The target is a DUF1877 family protein from Corynebacterium. Its site is made up of two loop stretches and the helices beside them, and the binder is a nanobody of 118 residues.

Target sequence: MGIRYYAYPLHPDHYEAAAKDPRPFLSDDPLGDAWGLVPNGDGTSTMGGKAVPPMLYLDKCWPHLQRLTTTPLGGHSPAHALFAGEPTMLDGGVGWEGFSKALSPAEMKVIAEDLKDATLFDDRDAFEPTVIEDMPSELHYAQHYLEKAKDFAQEMSDKGLGAVYLIA

Starting nanobody: EVQLVESGGGLVQAGGSLRLSCAASGSISDIYESRWYRQAPGKQRELVASIRRPSLIEYVDSVKGRFTISRDNAENTLYLQMNSLKPEDTAVYYCWDRLRNRSGETYWGQGTQVTVSS

Co-folded model of the target and the binder:
Amino acid sequence: MGIRYYAYPLHPDHYEAAAKDPRPFLSDDPLGDAWGLVPNGDGTSTMGGKAVPPMLYLDKCWPHLQRLTTTPLGGHSPAHALFAGEPTMLDGGVGWEGFSKALSPAEMKVIAEDLKDATLFDDRDAFEPTVIEDMPSELHYAQHYLEKAKDFAQEMSDKGLGAVYLIA
Amino acid sequence: EVQLVESGGGLVQAGGSLRLSCAASGSISDIYESRWYRQAPGKQRELVASIRRPSLIEYVDSVKGRFTISRDNAENTLYLQMNSLKPEDTAVYYCWDRLRNRSGETYWGQGTQVTVSS
Repeated sequence: MGIRYYAYPLHPDHYEAAAKDPRPFLSDDPLGDAWGLVPNGDGTSTMGGKAVPPMLYLDKCWPHLQRLTTTPLGGHSPAHALFAGEPTMLDGGVGWEGFSKALSPAEMKVIAEDLKDATLFDDRDAFEPTVIEDMPSELHYAQHYLEKAKDFAQEMSDKGLGAVYLIA
Repeated sequence: EVQLVESGGGLVQAGGSLRLSCAASGSISDIYESRWYRQAPGKQRELVASIRRPSLIEYVDSVKGRFTISRDNAENTLYLQMNSLKPEDTAVYYCWDRLRNRSGETYWGQGTQVTVSS
């Protein structure tokens, strides 16, 4: 169980509506999209049974990318807008309400440019390390999804598209 | 061996201005992030300003509106324009660079003294 990140392209004609309420512009089954899940009819599903649609899937990596886009004094780089937010935990600590937001085509252009310079280092021993404190495997994990985010943002920028994302 | 060398420090009256520079002693390319730190007598070293590019600049509250960090990437020179100086700005100022390489290698300058008289 865990809180995951999903983003989808947003046509500019839909931005005004999505800015008011992004939920109608998100998939009904973001995890199924990301994993290519196909229901078998017996309550189980086949992974990789369908093509992944145009989307950005960051798994549980989104907090690392939030930290990467936060300055030493707590400010945010422009790319932080792609990862901003967190779900609201429900009473009793069981479950959460997802966070969602729409980004304009203009915002995606700025995000894409900012992400070109975003870099993770193997700097665990540094004065102010940027590396996730856990293990080299967490660095590789975060680098994998950072590359995915760069590719997605550049694609949206190239196509003049916005985005809608969900953390849930 | 790469060394960062600060210059531009000195003695100035309160309300005055100084411009600090930080240049590499060797060839450095592909700087990821630069910072200015300062250390007053008897105090711990503190971050003053940071820059990764013109759009990601931060300042400690006590210098906002008075100090401006900038970097000339063609000259590989980091600057700190210090205006409206106050006696509490008196410190040794250090520059710090992080390279865009696998380890995020960092370099410190040896420091330049800034003294602001009342």

Every structure here is a prediction, and every binding outcome is inferred from those structures without any measurement. Residues are numbered sequentially along each chain, not by an antibody scheme. All mutations are in the binder, whose recognition loops are CDR1, CDR2 and CDR3. Each variant is made from, and compared with, the working design, meaning the best one so far.

## Variant 1: Glu58Asp

Problem: What happens when Glu58Asp shortens an acidic side chain in CDR2?

Solution: Predicted binding is about the same, so the starting nanobody remains the working design. Glu58 rests against target Thr71 and Leu73. Asp58 keeps the Leu73 contact and hydrogen-bonds to Thr71 and the Gly75 backbone, an exchange that brings no clear advantage here.

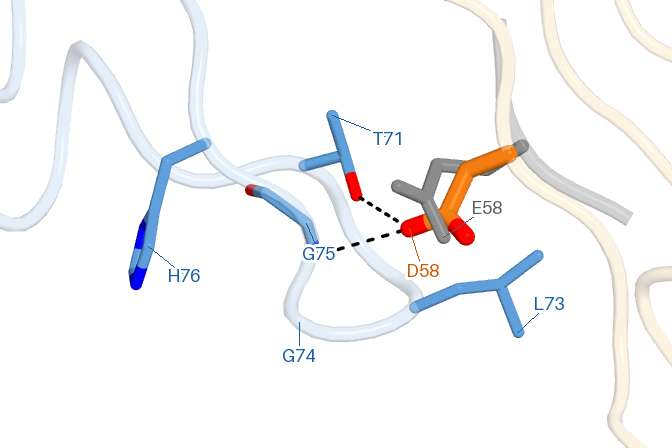
Glu58Asp beside target Thr71, Leu73 and Gly75, with the old side chain in gray, the new one in orange and target residues in blue. In every panel, a dashed line is a polar contact in that particular model; a bond that most other predictions lack is treated as absent in the text.

## Variant 2: Arg100Lys

Problem: How does Arg100Lys, which swaps one positive residue for another in CDR3, affect binding?

Solution: The prediction hardly moves, and Arg100 stays. The arginine forms a salt bridge with target Asp117 and hydrogen-bonds to that residue's backbone and to Thr119. Lysine retains only the salt bridge, which suggests that the charge matters more than the hydrogen bonds.

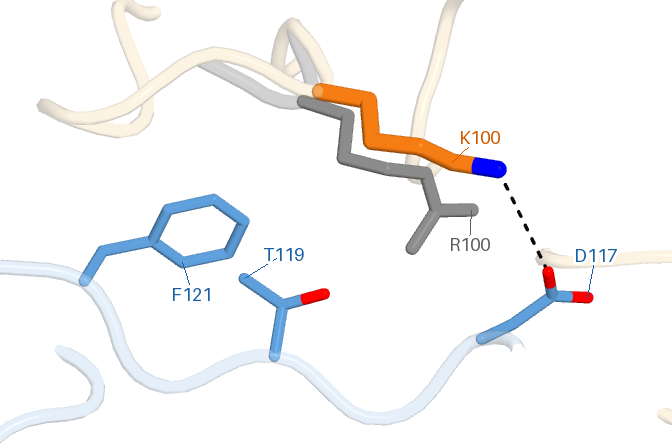
Arg100Lys with target Asp117, Thr119 and Phe121.

## Variant 3: Arg100Ala

Problem: What if Arg100Ala trims the same side chain to a methyl group?

Solution: This variant is predicted to bind more weakly and is dropped. Alanine has neither the charge nor the reach to pair with target Asp117, which is the likely cause. The modelled complex is too uncertain to show what contacts remain.

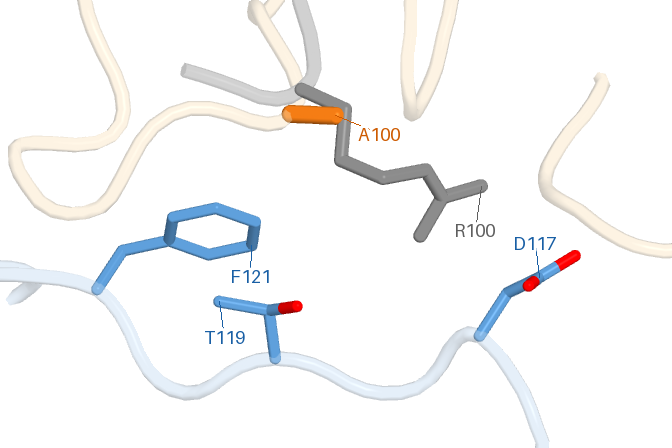
Arg100Ala near target Asp117, Thr119 and Phe121.

## Variant 4: Glu58Pro and Arg98Val

Problem: What follows from combining Glu58Pro in CDR2 with Arg98Val in CDR3?

Solution: The pair is predicted to bind far more weakly, and neither mutation is kept. In the working design, Glu58 lies against target Thr71 and Leu73, and Arg98 against target Phe121. The variant cannot be placed reliably. Proline may distort the backbone, and valine may be too short to reach the aromatic ring, but their effects cannot be separated.

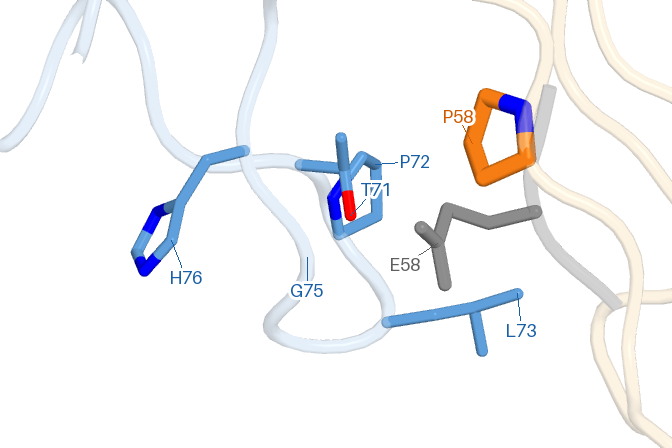
Glu58Pro alongside target Thr71, Pro72 and Leu73.

## Variant 5: Arg100Ile

Problem: How does the binder fare with a branched hydrophobic residue in CDR3, through Arg100Ile?

Solution: It is expected to bind more weakly, so arginine is retained. No trustworthy arrangement emerges, but isoleucine cannot form the salt bridge to target Asp117. With lysine tolerated and both alanine and isoleucine costly, the position appears to need positive charge more than bulk.

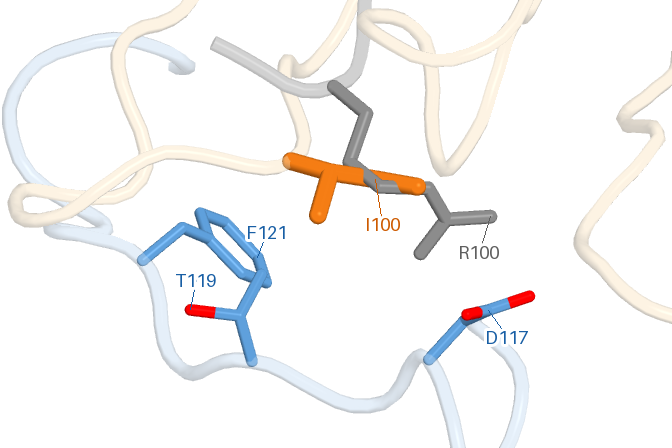
Arg100Ile shown with target Asp117, Thr119 and Phe121.

## Variant 6: Tyr32Arg and Arg100Gly

Problem: What results when Tyr32Arg adds an arginine to CDR1 while Arg100Gly removes one from CDR3?

Solution: Predicted binding becomes much weaker, and the variant is set aside. It gives up both the tyrosine ring that lies on target Thr119 and Phe121 and the side chain that pairs with target Asp117. Its own contacts are unclear. Losing Arg100 probably contributes, as before, while the share due to Tyr32Arg or to glycine's flexibility is unknown.

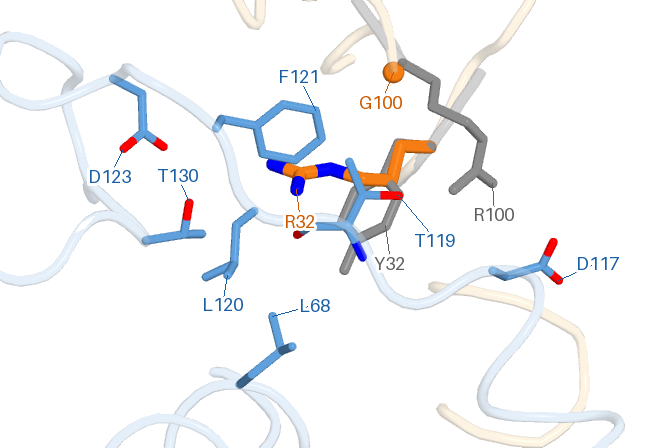
Tyr32Arg and Arg100Gly, laid onto the earlier design's pose, with target Asp117, Thr119, Phe121 and Asp123.

## Variant 7: Ser55Leu and Leu56Arg

Problem: What do the neighbouring CDR2 mutations Ser55Leu and Leu56Arg do together?

Solution: The nanobody is predicted to bind far more weakly, so both are discarded. Ser55 has no consistent partner, whereas Leu56 sits against target Ser77. Either a bulkier residue at 55 or a long charged one at 56 could upset the fit, but there is no dependable model of the complex to tell which.

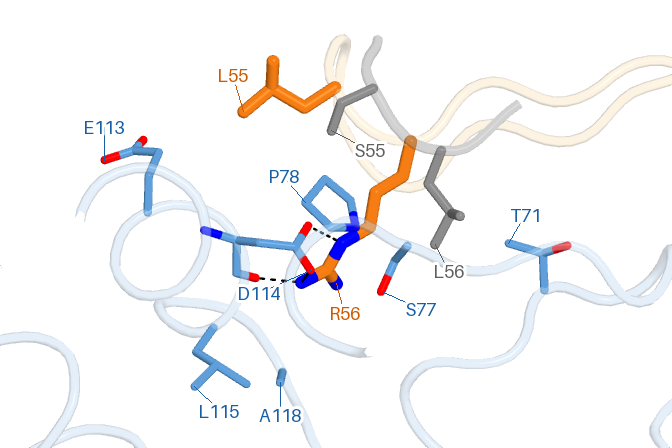
Ser55Leu and Leu56Arg near target Ser77, Pro78 and Asp114.

## Variant 8: Leu99Tyr

Problem: Does placing an aromatic ring in CDR3 with Leu99Tyr make a difference?

Solution: Computed binding is essentially unchanged, and Leu99 stays. Either residue only grazes target Phe121. Next door, binder Arg100 loses its hydrogen bond to target Thr119, another hint that this bond is dispensable.

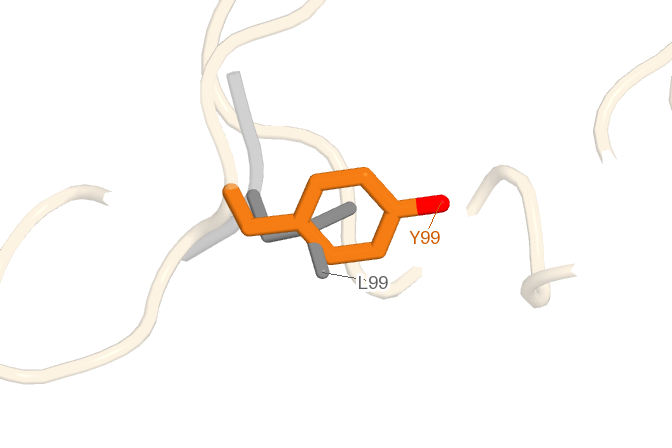
Leu99Tyr, with no target residue close enough to be drawn.

## Variant 9: Arg53Lys and Leu56Val

Problem: What comes of two conservative CDR2 mutations, Arg53Lys and Leu56Val?

Solution: This variant is predicted to bind more tightly and becomes the working design. Lys53 preserves the arginine's salt bridges to target Asp114 and Asp117, trading packing against Asp117 for a hydrogen bond to the Asp114 backbone. Val56 meets target Ser77 as leucine did.

Elsewhere, binder Arg52 gains a hydrogen bond to the backbone of target Thr70, and binder Arg100 settles against target Thr119. The smaller side chains may let CDR2 seat better, though neither mutation can be credited alone.

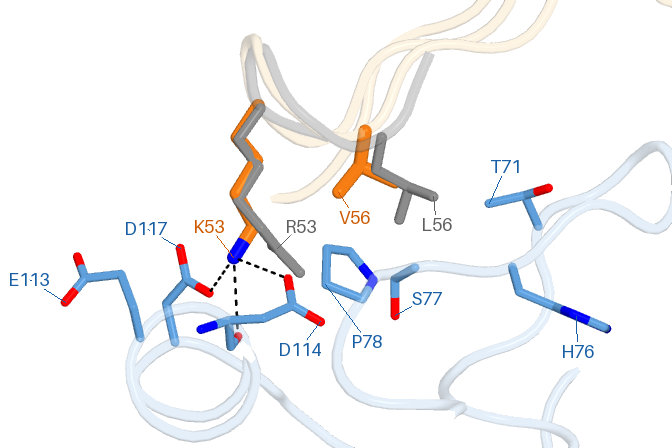
Arg53Lys and Leu56Val with target Ser77, Asp114 and Asp117.

## Variant 10: Glu58Asp

Problem: With Lys53 and Val56 in place, what does Glu58Asp do?

Solution: This time the binder is predicted to bind more tightly, and Asp58 is carried forward. In this background Glu58 already hydrogen-bonds to target Thr71 and the backbones of Leu73 and Gly75, while pressing against Thr71 and Leu73. Asp58 keeps all of this except the bond to Leu73, and binder Glu33 now meets target Pro72.

The shorter side chain may allow a snugger fit to the target loop. Since the same mutation is neutral in variant 1, its value seems to depend on the residues around it.

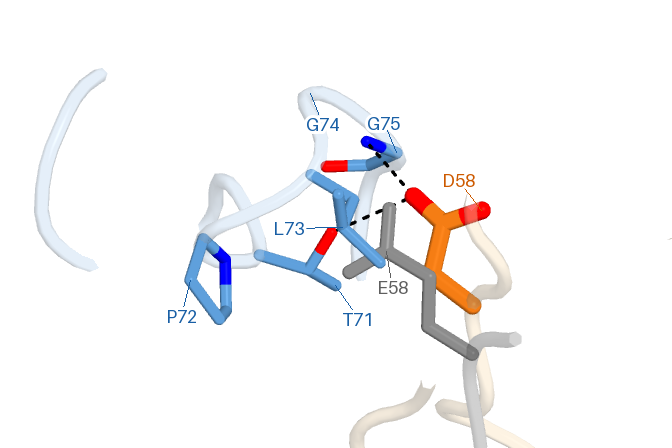
Glu58Asp beside target Thr71, Pro72, Leu73 and Gly75.

## Variant 11: Arg52Leu

Problem: How does Arg52Leu, a change from charged to hydrophobic in CDR2, turn out?

Solution: Much weaker binding is predicted, and Arg52 is kept. Arginine donates hydrogen bonds to the backbone of target Leu68 and Thr70, whereas leucine has no side-chain donor and finds no lasting contact. Packing also disappears between binder Glu33, Asp58 and Arg100 and target Pro72, Thr71 and Thr119, respectively. Arg52 therefore looks like an anchor that positions the wider interface.

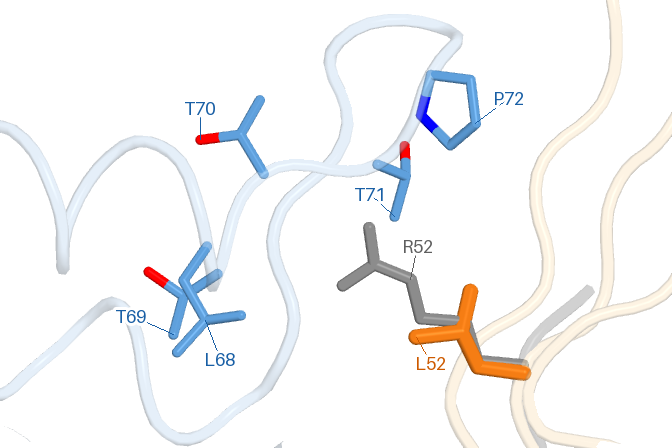
Arg52Leu next to target Leu68, Thr70 and Pro72.

## Variant 12: Asp58Glu and Arg102Gln

Problem: What if Asp58Glu in CDR2 is paired with Arg102Gln in CDR3?

Solution: The combination is predicted to bind more weakly and is not adopted. Glu58 regains its hydrogen bond to the backbone of target Leu73. Gln102 keeps the main-chain bond to target Asp122 and adds contact with target Leu139. These contacts do not explain the decline. Undoing variant 10 is a plausible cause, leaving the effect of Arg102Gln uncertain.

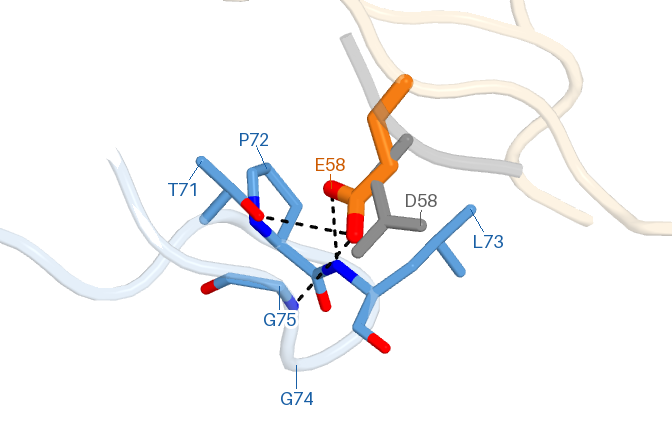
Asp58Glu with target Thr71, Leu73 and Gly75.

## Variant 13: Asp58Ser

Problem: What is the effect of Asp58Ser, which puts a small neutral residue at this CDR2 position?

Solution: With serine, the nanobody is predicted to bind far more weakly, so Asp58 remains. Ser58 still touches target Leu73 but loses the contact with Thr71 and the hydrogen bond to the Gly75 backbone. Binder Glu33 also parts from target Pro72. A short hydroxyl apparently cannot replace a carboxylate, whose oxygens can accept hydrogen bonds from different parts of the loop.

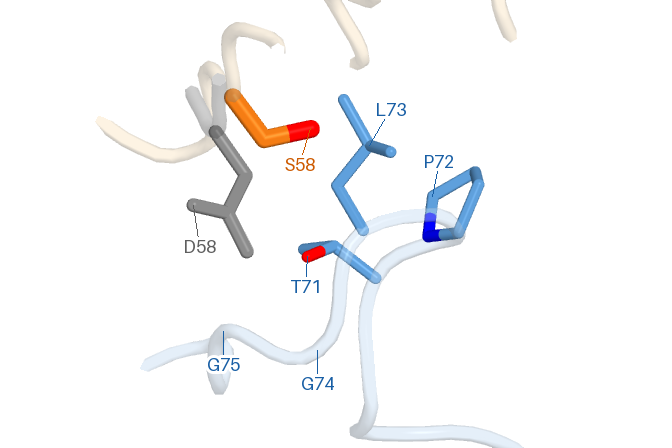
Asp58Ser near target Thr71, Pro72, Leu73 and Gly75.

## Variant 14: Tyr59Phe

Problem: What changes when Tyr59Phe removes a hydroxyl group from CDR2?

Solution: The two designs are predicted to bind about equally, and Tyr59 stays. Both rings only brush target Leu73, so the hydroxyl seems to add little to the interface.

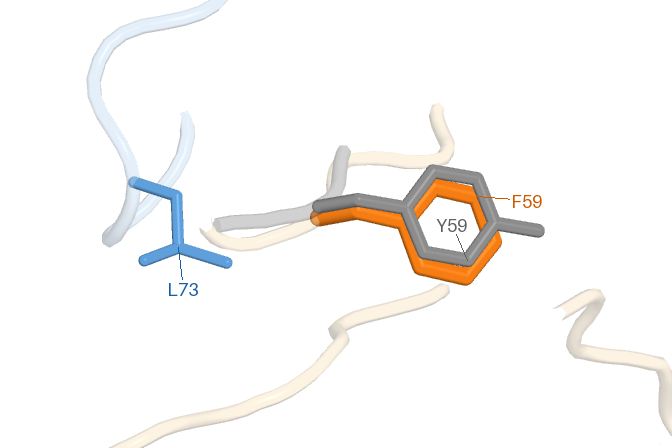
Tyr59Phe beside target Leu73.

## Variant 15: Arg98Trp and Arg102Phe

Problem: How does CDR3 respond when Arg98Trp and Arg102Phe replace arginines with aromatic residues?

Solution: The variant is expected to bind much more weakly and is rejected. In the working design, Arg98 lies against target Phe121 and forms a salt bridge with target Asp123, while Arg102 shares a main-chain hydrogen bond with target Asp122. Lost charge near these acids or poorly fitting rings could be responsible. The variant's placement is too doubtful to decide, and neither mutation is tested alone.

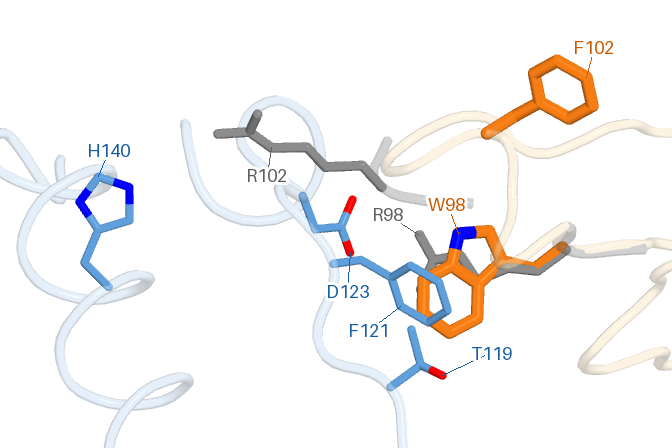
Arg98Trp and Arg102Phe, laid onto the earlier design's pose, with target Thr119, Phe121, Asp123 and His140.

## Variant 16: Ser103Thr

Problem: Does the methyl group added to CDR3 by Ser103Thr alter binding?

Solution: Predicted binding holds level, and the working design keeps Ser103. Serine and threonine alike make only glancing contact with target Phe121 and Asp122. Binder Arg102 gains a salt bridge to Asp122, showing that an extra modelled contact need not bring a benefit.

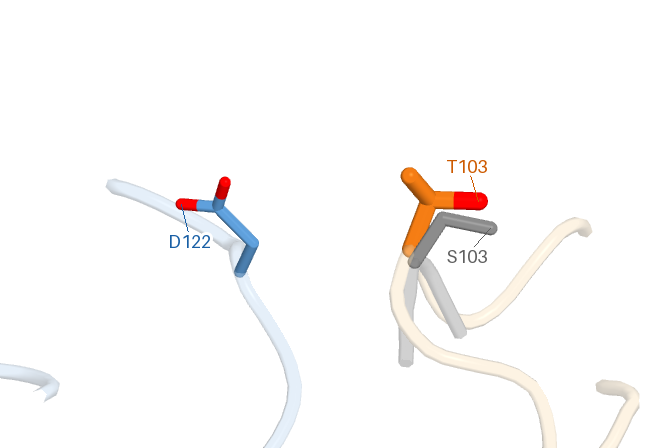
Ser103Thr near target Asp122.

## Variant 17: Arg52Tyr and Ser103Val

Problem: What happens with Arg52Tyr in CDR2 and Ser103Val in CDR3?

Solution: This pair is predicted to bind far more weakly, and neither is taken forward. No reliable binding geometry is found, but tyrosine is unlikely to reproduce the arginine's hydrogen bonds to the backbone of target Leu68 and Thr70. Variant 11 makes the loss of Arg52 the likelier cause, although Val103 at the rim of the interface may contribute.

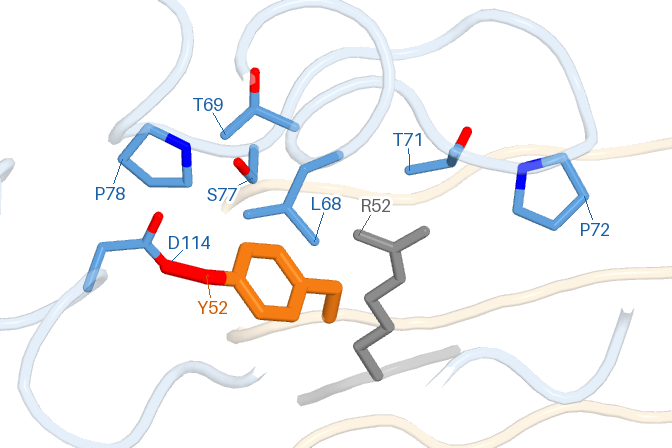
Arg52Tyr among target Leu68, Thr69, Thr71 and Pro72.

## Variant 18: Ser55Thr

Problem: What does Ser55Thr, a modest enlargement in CDR2, do?

Solution: No appreciable change in binding is predicted, so Ser55 is retained. Both residues just skim target Pro78, which probably leaves the extra methyl group little to engage.

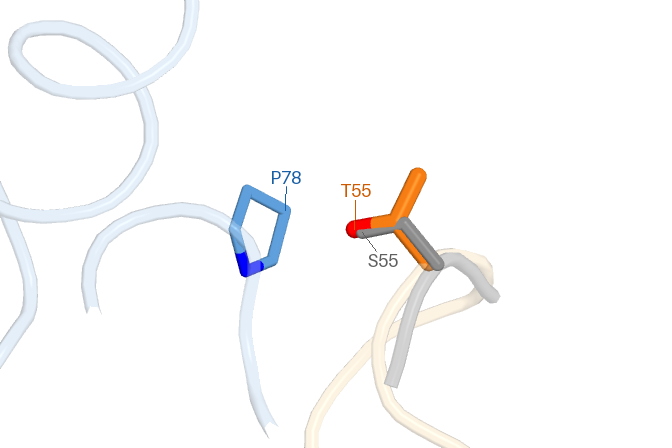
Ser55Thr beside target Pro78.

## What the predictions favor

The best design overall is variant 10, which carries Arg53Lys, Leu56Val and Glu58Asp. It is predicted to bind far more tightly than the starting nanobody, with moderate confidence in the modelled interface.

Final sequence: EVQLVESGGGLVQAGGSLRLSCAASGSISDIYESRWYRQAPGKQRELVASIRKPSVIDYVDSVKGRFTISRDNAENTLYLQMNSLKPEDTAVYYCWDRLRNRSGETYWGQGTQVTVSS

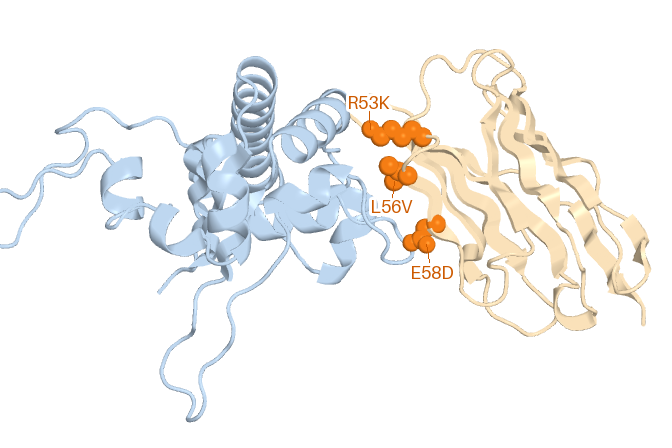
The whole final complex, with the target in pale blue, the binder in pale orange and the side chains that differ from the start as orange spheres.

Along the target stretch from Leu68 to Gly75, the predictions favor well-placed hydrogen bonding from CDR2. Binder position 52 calls for arginine to reach the target backbone. Position 58 calls for a carboxylate, preferably aspartate once Lys53 and Val56 are present. Around them, binder Glu33, Arg35, Leu47 and Ser50 cradle target Pro72, and Val56 meets target Ser77.

Opposite the target's acidic residues, the predictions favor positive side chains: lysine at 53 for Asp114 and Asp117, and arginine at 100 for Asp117, where lysine does about as well in the starting background. Binder Tyr32 and Arg98 cover target Phe121, with Arg98 also pairing with target Asp123, and binder Arg102 holds target Asp122 through the main chain. These residues seem worth keeping, though they are changed only in paired mutations.

Modest substitutions at the peripheral binder positions 55, 59, 99 and 103 make little predicted difference. The changes to avoid are replacing Arg52 with a hydrophobic residue, shrinking Asp58 to serine and removing the charge at 100. Proline at 58, arginine at 56 and aromatic residues at 52, 98 or 102 also deserve caution, since each appears in a combination predicted to bind far more weakly.